The target was a CRP/FNR family transcription regulator from Bacillaceae.

Target sequence: MNKLRLLSEISLFEEMPDHKLKEIDMITQMTTVKKGTLIYTPDTPVEVLYFLKQGQVRLYRVNEEGKQFTIDVLVDGNLFGETSSLSLSDDSTYAEAMTDSYICIVKQENMEAFLEDNPATALRLISLLTERLKELQNFSEKMALSDVKH

Starting minibinder sequence: MDMSAEERLLIRFLIRLVNNGGRISEEERRRLIRIMERLIRRSDDPEFRRKMQDILDFFRRRFVRR

A model of the two together, with the target as the first chain:
Amino acid sequence: MNKLRLLSEISLFEEMPDHKLKEIDMITQMTTVKKGTLIYTPDTPVEVLYFLKQGQVRLYRVNEEGKQFTIDVLVDGNLFGETSSLSLSDDSTYAEAMTDSYICIVKQENMEAFLEDNPATALRLISLLTERLKELQNFSEKMALSDVKH
Amino acid sequence: MDMSAEERLLIRFLIRLVNNGGRISEEERRRLIRIMERLIRRSDDPEFRRKMQDILDFFRRRFVRR
């Protein structure tokens, strides 16, 4: 499968002209990860963004007793990543492939440099992230309202 | 064609929130609102202002109870 075609199927890059897709191609790496791979841990280098092209990825935290708390399970089309520049405390998040997965990897600084020249794409990214936050909020609210305590 | 420092900060903030399951402190919420208010004030683009206002209203309404 052609990398440029795979990039054009990511919602953020939808409808981009070919010369802009080639710019994205130059700053990204498409790769596969096997089920069980830790894509990142709290100790992994920061400021890398991932787009999940195909597969399933679990985000979770580990407390001091070693118990895992699942934050989210990502599916095709979801963006995830590491950023420490805005963290006010330790970021103890792990990302683990739950299936064999195909991901797009980009350094956050390179994506930001691209977005400086592409303001419509920057607004699109803000919108996509906000929609994801709405989904996370609605899911949490639904679980709280439907939860039956015993 | 420049992405403002505020837009960059907003994008980084939103990525972190998505990565932590949408958990936001009151302090973080206030910072996010201020960033968006500055973006709205500085923009001459009506489409950008309208879209940012919708997002701002979401954060004001949905996170008030936390």
């Amino acid at each position: 499968m052609n990398k440029l075609r795979l990039l054009s199927e990511i919602s953020l890059f939808e409808e981009m002209p070919d010369h802009k897709l080639k710019e994205i191609d130059m700053i990204t790496q498409m790769t596969t990860v096997k089920k069980g791979t830790l894509i990142y841990t709290p100790d992994t280098p920061v400021e890398v963004l991932y787009f999940l092209k195909q597969g399933q990825v679990r985000l979770y935290r580990v407390n001091e007793e070693g118990k895992q708390f699942t934050i989210d399970v990502l599916v095709d089309g979801n963006l995830f990543g590491e950023t420490s520049s805005l963290s006010l405390s330790d970021d103890s998040t792990y990302a683990e492939a739950m299936t064999d997965s195909y991901i797009c990897i980009v350094k956050q600084e390179n994506m930001e440099a691209f977005l400086e020249d592409n303001p419509a794409t920057a607004l699109r990214l803000i919108s996509l992230l906000t929609e994801r936050l709405k989904e996370l909020q609605n899911f949490s609210e639904k679980m709280a309202l439907s939860d039956v305590k015993h | 064609m420049d992405m403002s420092a505020e837009e960059r900060l907003l994008i980084r903030f939103l990525i972190r929130l998505v990565n932590n399951g949408g958990r936001i402190s009151e302090e973080e919420r206030r910072r996010l609102i201020r960033i968006m208010e500055r973006l709205i004030r500085r923009s001459d683009d009506p489409e950008f202002r309208r879209k940012m206002q919708d997002i701002l209203d979401f954060f004001r309404r949905r996170f008030v109870r936390r």

None of these binders was made or assayed, and all structures and binding effects are computed predictions.

## Mutant 1: I11->L + V18->F + I55->L

In the starting design, the first lead, binder I11 lay against target L125 and I126, V18 against R132 and L133, and I55 against T130. Substituting all three was predicted to be strongly deleterious. No reliable binding mode emerged, so contacts could not explain the loss. The bulky phenylalanine may have crowded the interface, but its effect was not isolated.

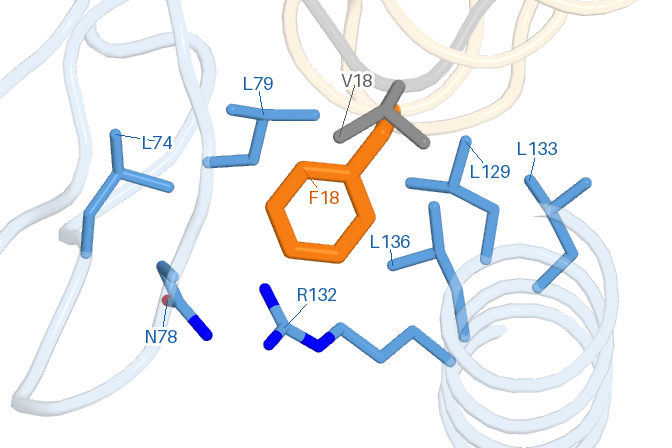
V18->F near target L129, R132 and L133, with the old side chain in gray, the new one in orange and target residues in blue. Throughout, dashed lines are the polar contacts of just the one model drawn; the text goes by what most predictions agree on, which may be fewer bonds.

## Mutant 2: N20->R

Binder N20, on helix 1, only grazed target R61 and I71. Arginine at this position ranked worse. It formed a salt bridge with target D91 and the binder shifted, which suggests that the new ion pair came at the expense of the fit elsewhere.

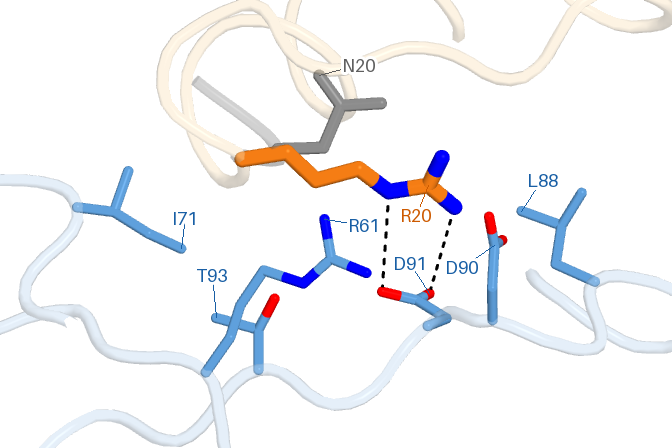
N20->R among target R61, I71 and D91.

## Mutant 3: N20->G + R31->H + R62->Q

Binder N20 brushed target R61 and I71, R31 on helix 2 brushed target L88, and R62 on helix 3 formed a salt bridge with target E141. The combination was predicted to be neutral and was not kept. G20 and H31 stayed marginal, while Q62 gave up the bridge for a faint contact with target Q137. Either the bridge mattered little, or new contacts from binder R12 and V18 offset its loss.

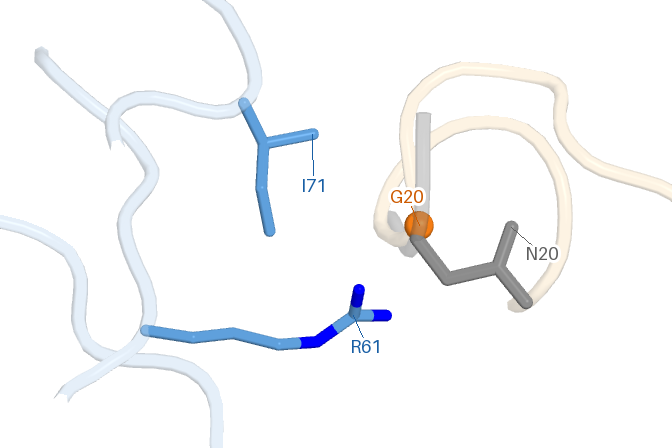
N20->G beside target R61 and I71.

## Mutant 4: M3->L + L14->K + L17->F + F58->L

Binder M3, in the N-terminal loop, rested on target L115 and E116. L14 met target I126 and L129, L17 met L133, and F58 met K134. The mutant ranked far worse and could not be placed on the target with confidence. A lysine charge forced against a hydrophobic surface is a plausible cause, although the other substitutions may have contributed.

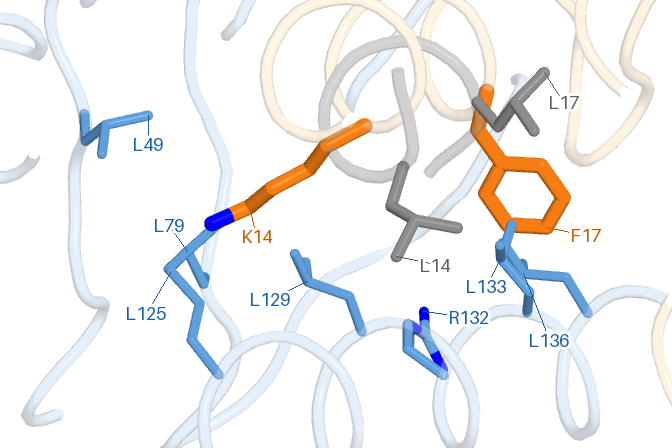
L14->K + L17->F, overlaid on the current lead's pose, near target L125, L129 and L133.

## Mutant 5: R62->H

This substitution removed the helix 3 arginine that paired with target E141. The mutant was predicted to bind more tightly and became the current lead. In place of the salt bridge, the backbone of H62 made a hydrogen bond to target Q137. Exposed ion pairs often contribute little, and histidine may have let the helix end settle in a way that glutamine had not.

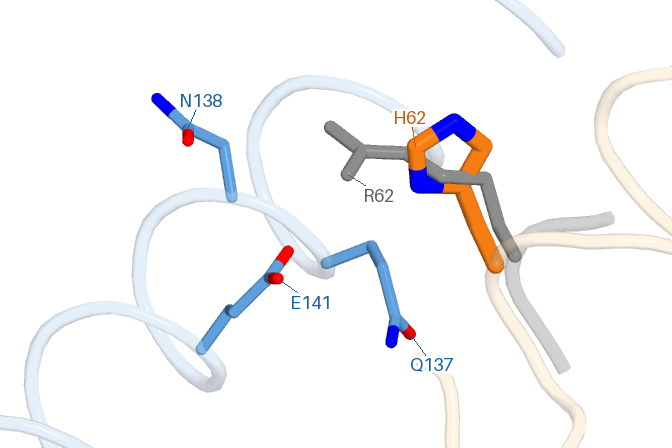
R62->H with target Q137, N138 and E141.

## Mutant 6: N19->S

Binder N19, on helix 1, pressed against target G81 and hydrogen-bonded to its backbone. Serine outperformed it in silico and joined H62 in the current lead. S19 kept the hydrogen bond with less bulk, probably a better match for the space beside this target loop. Elsewhere, binder R12 gained a salt bridge to target E47 but packed less against E112, and binder R16 left target S87.

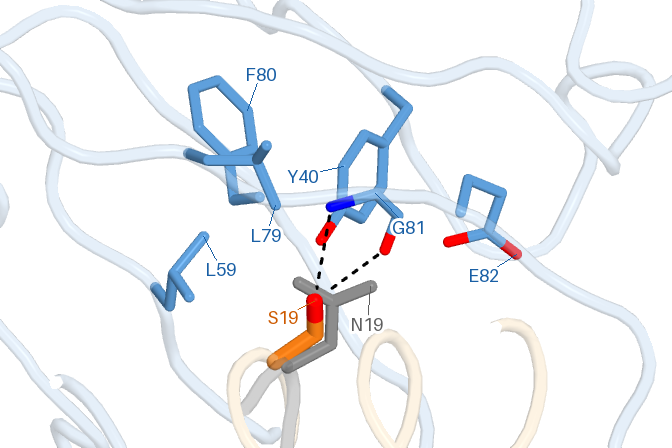
N19->S next to target F80, G81 and E82.

## Mutant 7: L17->F + N20->K + F48->I

In the current lead, L17 contacted target L133, N20 skimmed target R61 and I71, and F48 on helix 3 leaned on target L123. Together the substitutions were expected to hurt. F17 and I48 kept the same partners and K20 reached target D91, but binder I15 lost target G81 and binder K51 lost L123. The resemblance to N20->R suggests that a long cation at position 20 disturbed the fit, though lysine was not tried alone.

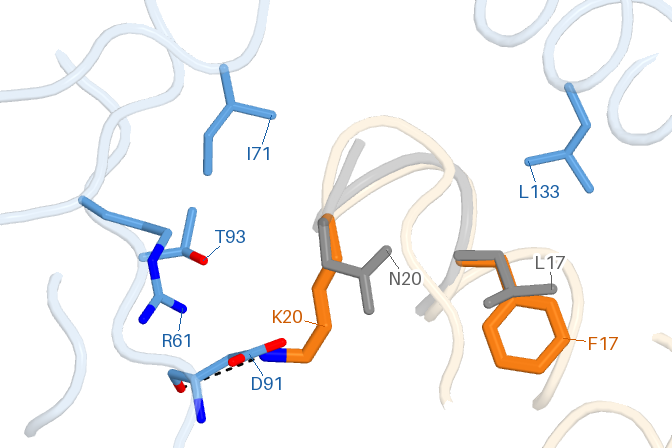
N20->K + L17->F with target R61, D91 and L133.

## Mutant 8: R12->N + I15->Q + E47->H

Binder R12 formed salt bridges with target E47 and E112, and I15 nestled among target L49, G81 and L129. The binder's own E47, on helix 3, had no lasting partner. Much weaker binding was predicted for this mutant. N12 hydrogen-bonded to target Q108 and E112, and Q15 bonded to Q108 while remaining against L49 and L129. These bonds probably could not repay the combined cost of losing the ion pairs and placing an amide in a hydrophobic site.

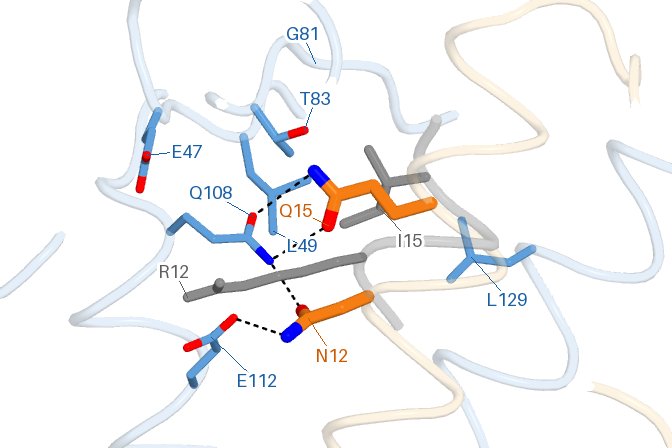
I15->Q + R12->N amid target E47, L49, Q108, E112 and L129.

## Mutant 9: E28->L

Binder E28, on helix 2, made no persistent contact with the target. Leucine ranked about the same and was not adopted. It too stayed clear of the target, which may explain the indifference. The salt bridge from binder R12 to target E47 disappeared without evident cost.

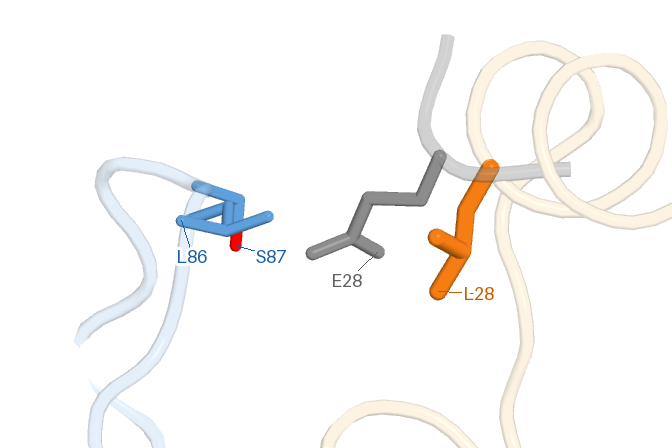
E28->L with target L86 and S87.

## Mutant 10: L14->G

Binder L14 sat in the middle of helix 1, against target I126 and L129. Removing its side chain was predicted to be highly deleterious. G14 retained only a trace of contact with L129, and new contacts from binder M3 did not compensate. Glycine likely left a hydrophobic cavity and may also have destabilized the helix. A need for nonpolar bulk here would also fit the earlier mutant containing L14->K.

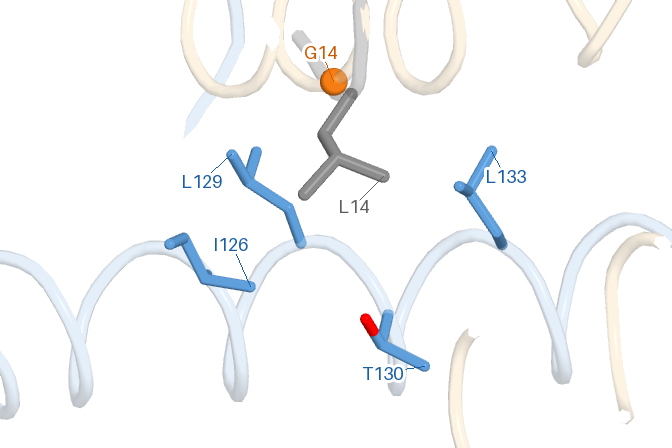
L14->G facing target I126, L129, T130 and L133.

## Mutant 11: R16->H

Binder R16, on helix 1, lay against T83 in a target loop. Histidine left predicted binding essentially unchanged, and the current lead stood. H16 scarcely reached T83, while binder N20 gained a hydrogen bond to target R61 and binder R23 no longer sat near that like charge. Binder L9 and E27 also picked up loop contacts, but these adjustments apparently added up to little.

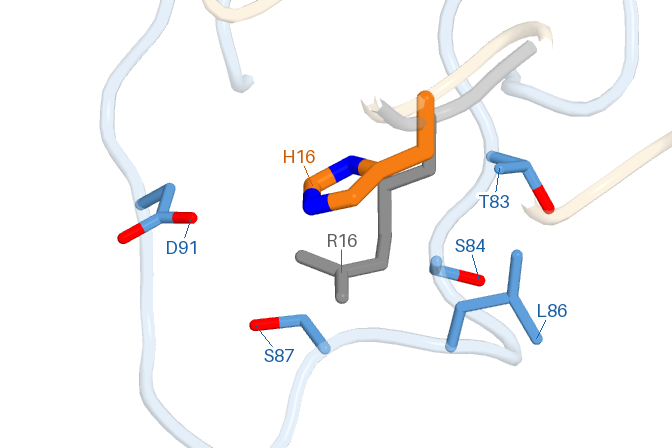
R16->H near target T83, L86 and S87.

## Mutant 12: S4->A + S19->R + E28->D + F58->M

Binder S4, in the N-terminal loop, touched target E116, and S19 bonded to the target G81 backbone. E28 was free, and F58 covered target L133 and K134. The mutant underperformed the current lead in silico. R19 traded the backbone bond for salt bridges with target E82 and D91, M58 moved to target T130, and the contacts at positions 4 and 28 were unchanged. Binder I15 and V18 lost target G81 and L129, respectively, so the large arginine may have displaced helix 1, although its role was not isolated.

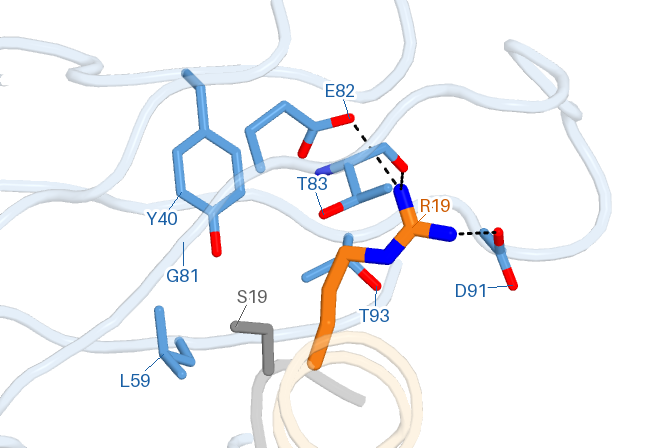
S19->R among target G81, E82 and D91.

## Mutant 13: L17->I

Binder L17 rested on target L133. Exchanging it for its isomer was predicted to be neutral, and leucine was retained. I17 met the same residue, and binder N20 gained a hydrogen bond to target R61. The site appeared to accept either branching pattern in an aliphatic side chain of this size.

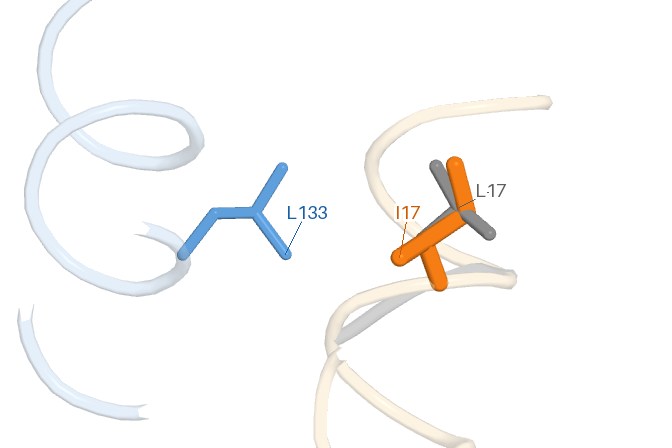
L17->I against target L133.

## Mutant 14: S19->T

Binder S19 supplied the hydrogen bond to the backbone of target G81. With threonine there, the design ranked level with the current lead, which kept its serine. T19 preserved the bond, consistent with a site suited to small hydroxyl side chains. Binder N20 again bonded to target R61, while binder R12 lost its bridge to target E47.

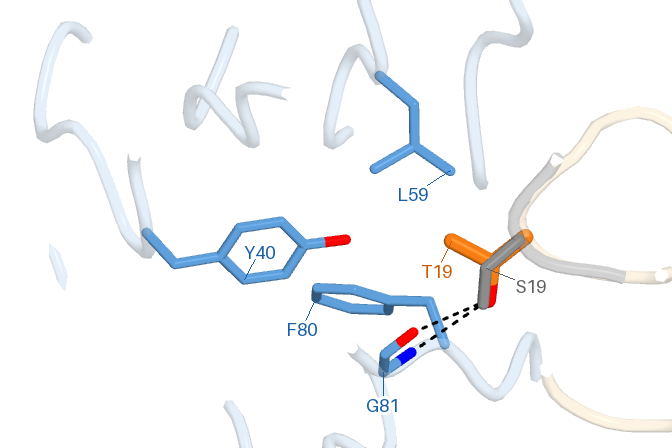
S19->T beside target Y40, L59, F80 and G81.

## Mutant 15: R16->A

Binder R16, which touched target T83, was cut back to a methyl group. The change was expected neither to help nor to hurt and was not carried forward. A16 made only glancing contact with target T83 and L86. As with histidine, the result implied that arginine's length and charge added little here.

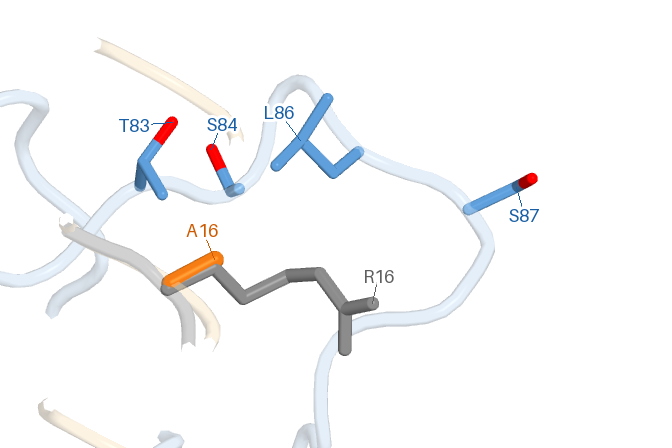
R16->A near target T83 and L86.

## Mutant 16: E7->V + R16->H + F59->V

Binder E7, early in helix 1, had no stable partner, R16 lay on target T83, and F59 on helix 3 by now only grazed target L133. The combination was predicted to be beneficial, and all three substitutions entered the current lead. V7 lightly touched target I126, H16 contacted target T83 and L86 and hydrogen-bonded to S89, and V59 stood clear. Binder N20 and K51 gained hydrogen bonds to target R61 and S127, respectively. Because R16->H alone had been neutral, the gain probably required at least one of the valines.

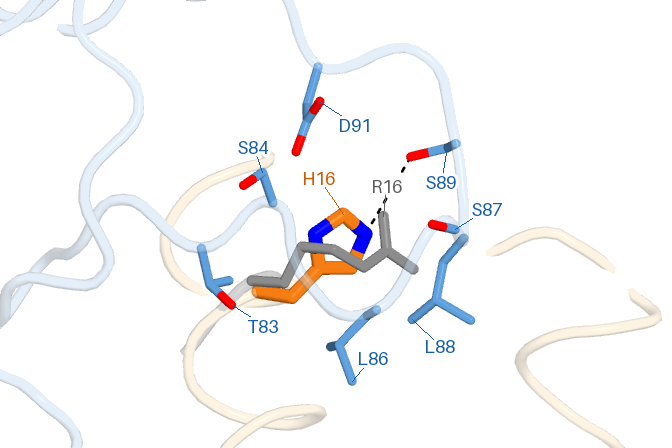
R16->H with target T83, L86 and S89.

## Mutant 17: K51->T

Binder K51, on helix 3, lay along target L123 and hydrogen-bonded to S127. The threonine mutant was predicted to bind about as well, and the current lead was unchanged. T51 kept the L123 contact without the hydrogen bond, suggesting that this bond from a flexible lysine was worth little.

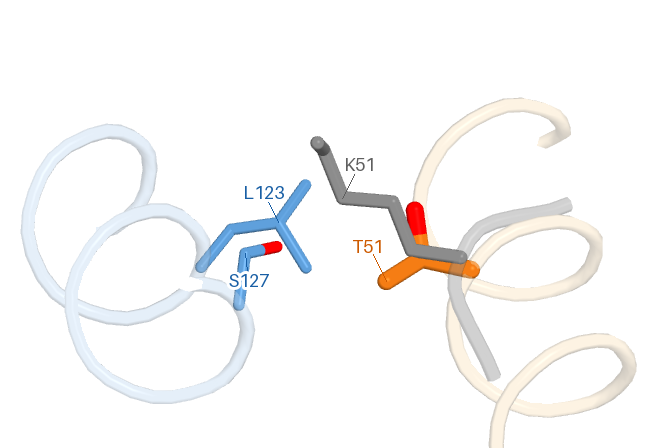
K51->T beside target L123 and S127.

## Mutant 18: E28->L

In the current lead, binder E28 had come to rest against target L88. Leucine again made no appreciable difference to the ranking and was set aside. L28 merely brushed target L86, while binder M3 gained target E112 and binder K51 lost target L123. In both backgrounds, this helix 2 position seemed peripheral.

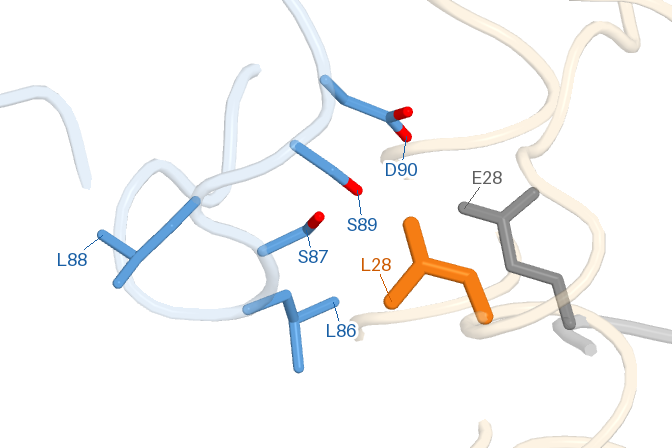
E28->L along target L86, S87 and L88.

## Mutant 19: F13->L + K51->T + I55->A + F58->T

Binder F13, on helix 1, just reached target L86. On helix 3, K51 engaged target L123 and S127, I55 met T130, and F58 spanned L133, K134 and Q137. The mutant ranked better and became the current lead.

L13 settled against target L86, and T51 against L123, I126 and S127. A55 lightly touched target I126 and T130, and T58 lay on T130. Binder E47 reached target L123, and binder D54 formed a salt bridge with target K134, despite approaching the like charge of E131. Binder R12 lost its bridge to target E47. Smaller side chains may have let helix 3 sit closer, but no single substitution can be credited, and K51->T alone had been neutral.

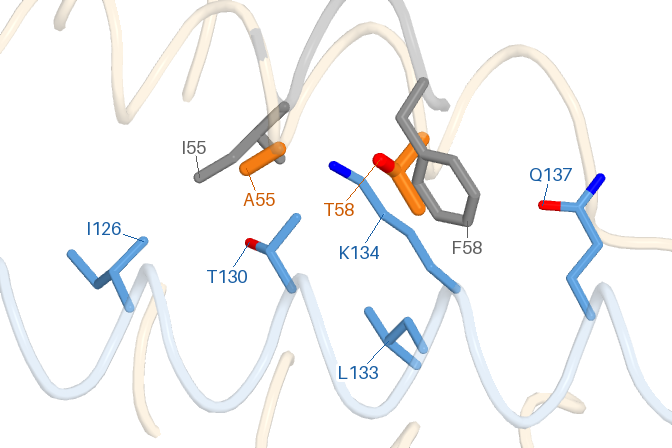
F58->T + I55->A opposite target I126, T130, L133 and K134.

## The final design and the target's preferences

Mutant 19 was the best design overall, ranking far better than the start, with a confidently predicted interface. It carried E7->V + F13->L + R16->H + N19->S + K51->T + I55->A + F58->T + F59->V + R62->H.

Final sequence: MDMSAEVRLLIRLLIHLVSNGGRISEEERRRLIRIMERLIRRSDDPEFRRTMQDALDTVRRHFVRR

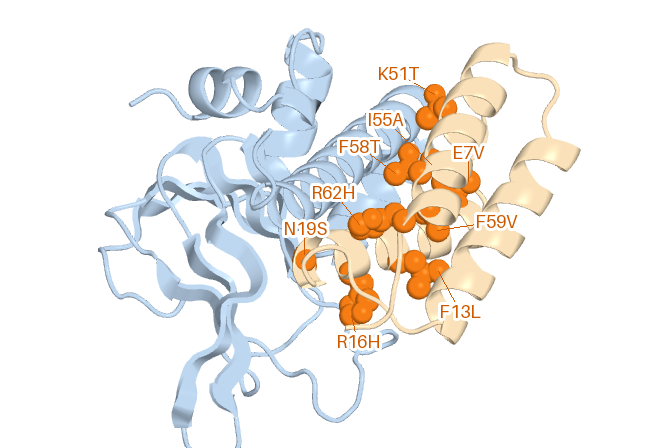
The final complex, with the target in pale blue, the binder in pale orange and side chains that differ from the start as orange spheres.

The predictions favored an aliphatic face on binder helix 1, where I11, L14, I15, L17 and V18 covered target L49, L79, L125, I126, L129 and L133. The evidence was clearest for L14, while position 17 accepted leucine or isoleucine. Around this core, binder R8 and R12 paired with target E116 and E112, and a small hydroxyl side chain at position 19 bonded to the target G81 backbone.

On binder helix 3, the favored arrangement kept F48 against target L123 and had smaller residues at positions 51, 55 and 58, a preference seen only as a group and alongside L13. Histidine was preferred to arginine at position 62, although in the final model it was binder R61 that bonded to target Q137. Binder positions 16 and 28 tolerated quite different side chains.

The predictions disfavored glycine at binder position 14 and arginine at 20. They also disfavored combinations that put charged or polar residues at 14 or 15, phenylalanine at 17 or 18, or long cations at 19 or 20. Preserving the hydrophobic fit of helix 1 appeared to matter more than adding salt bridges to target E82 or D91.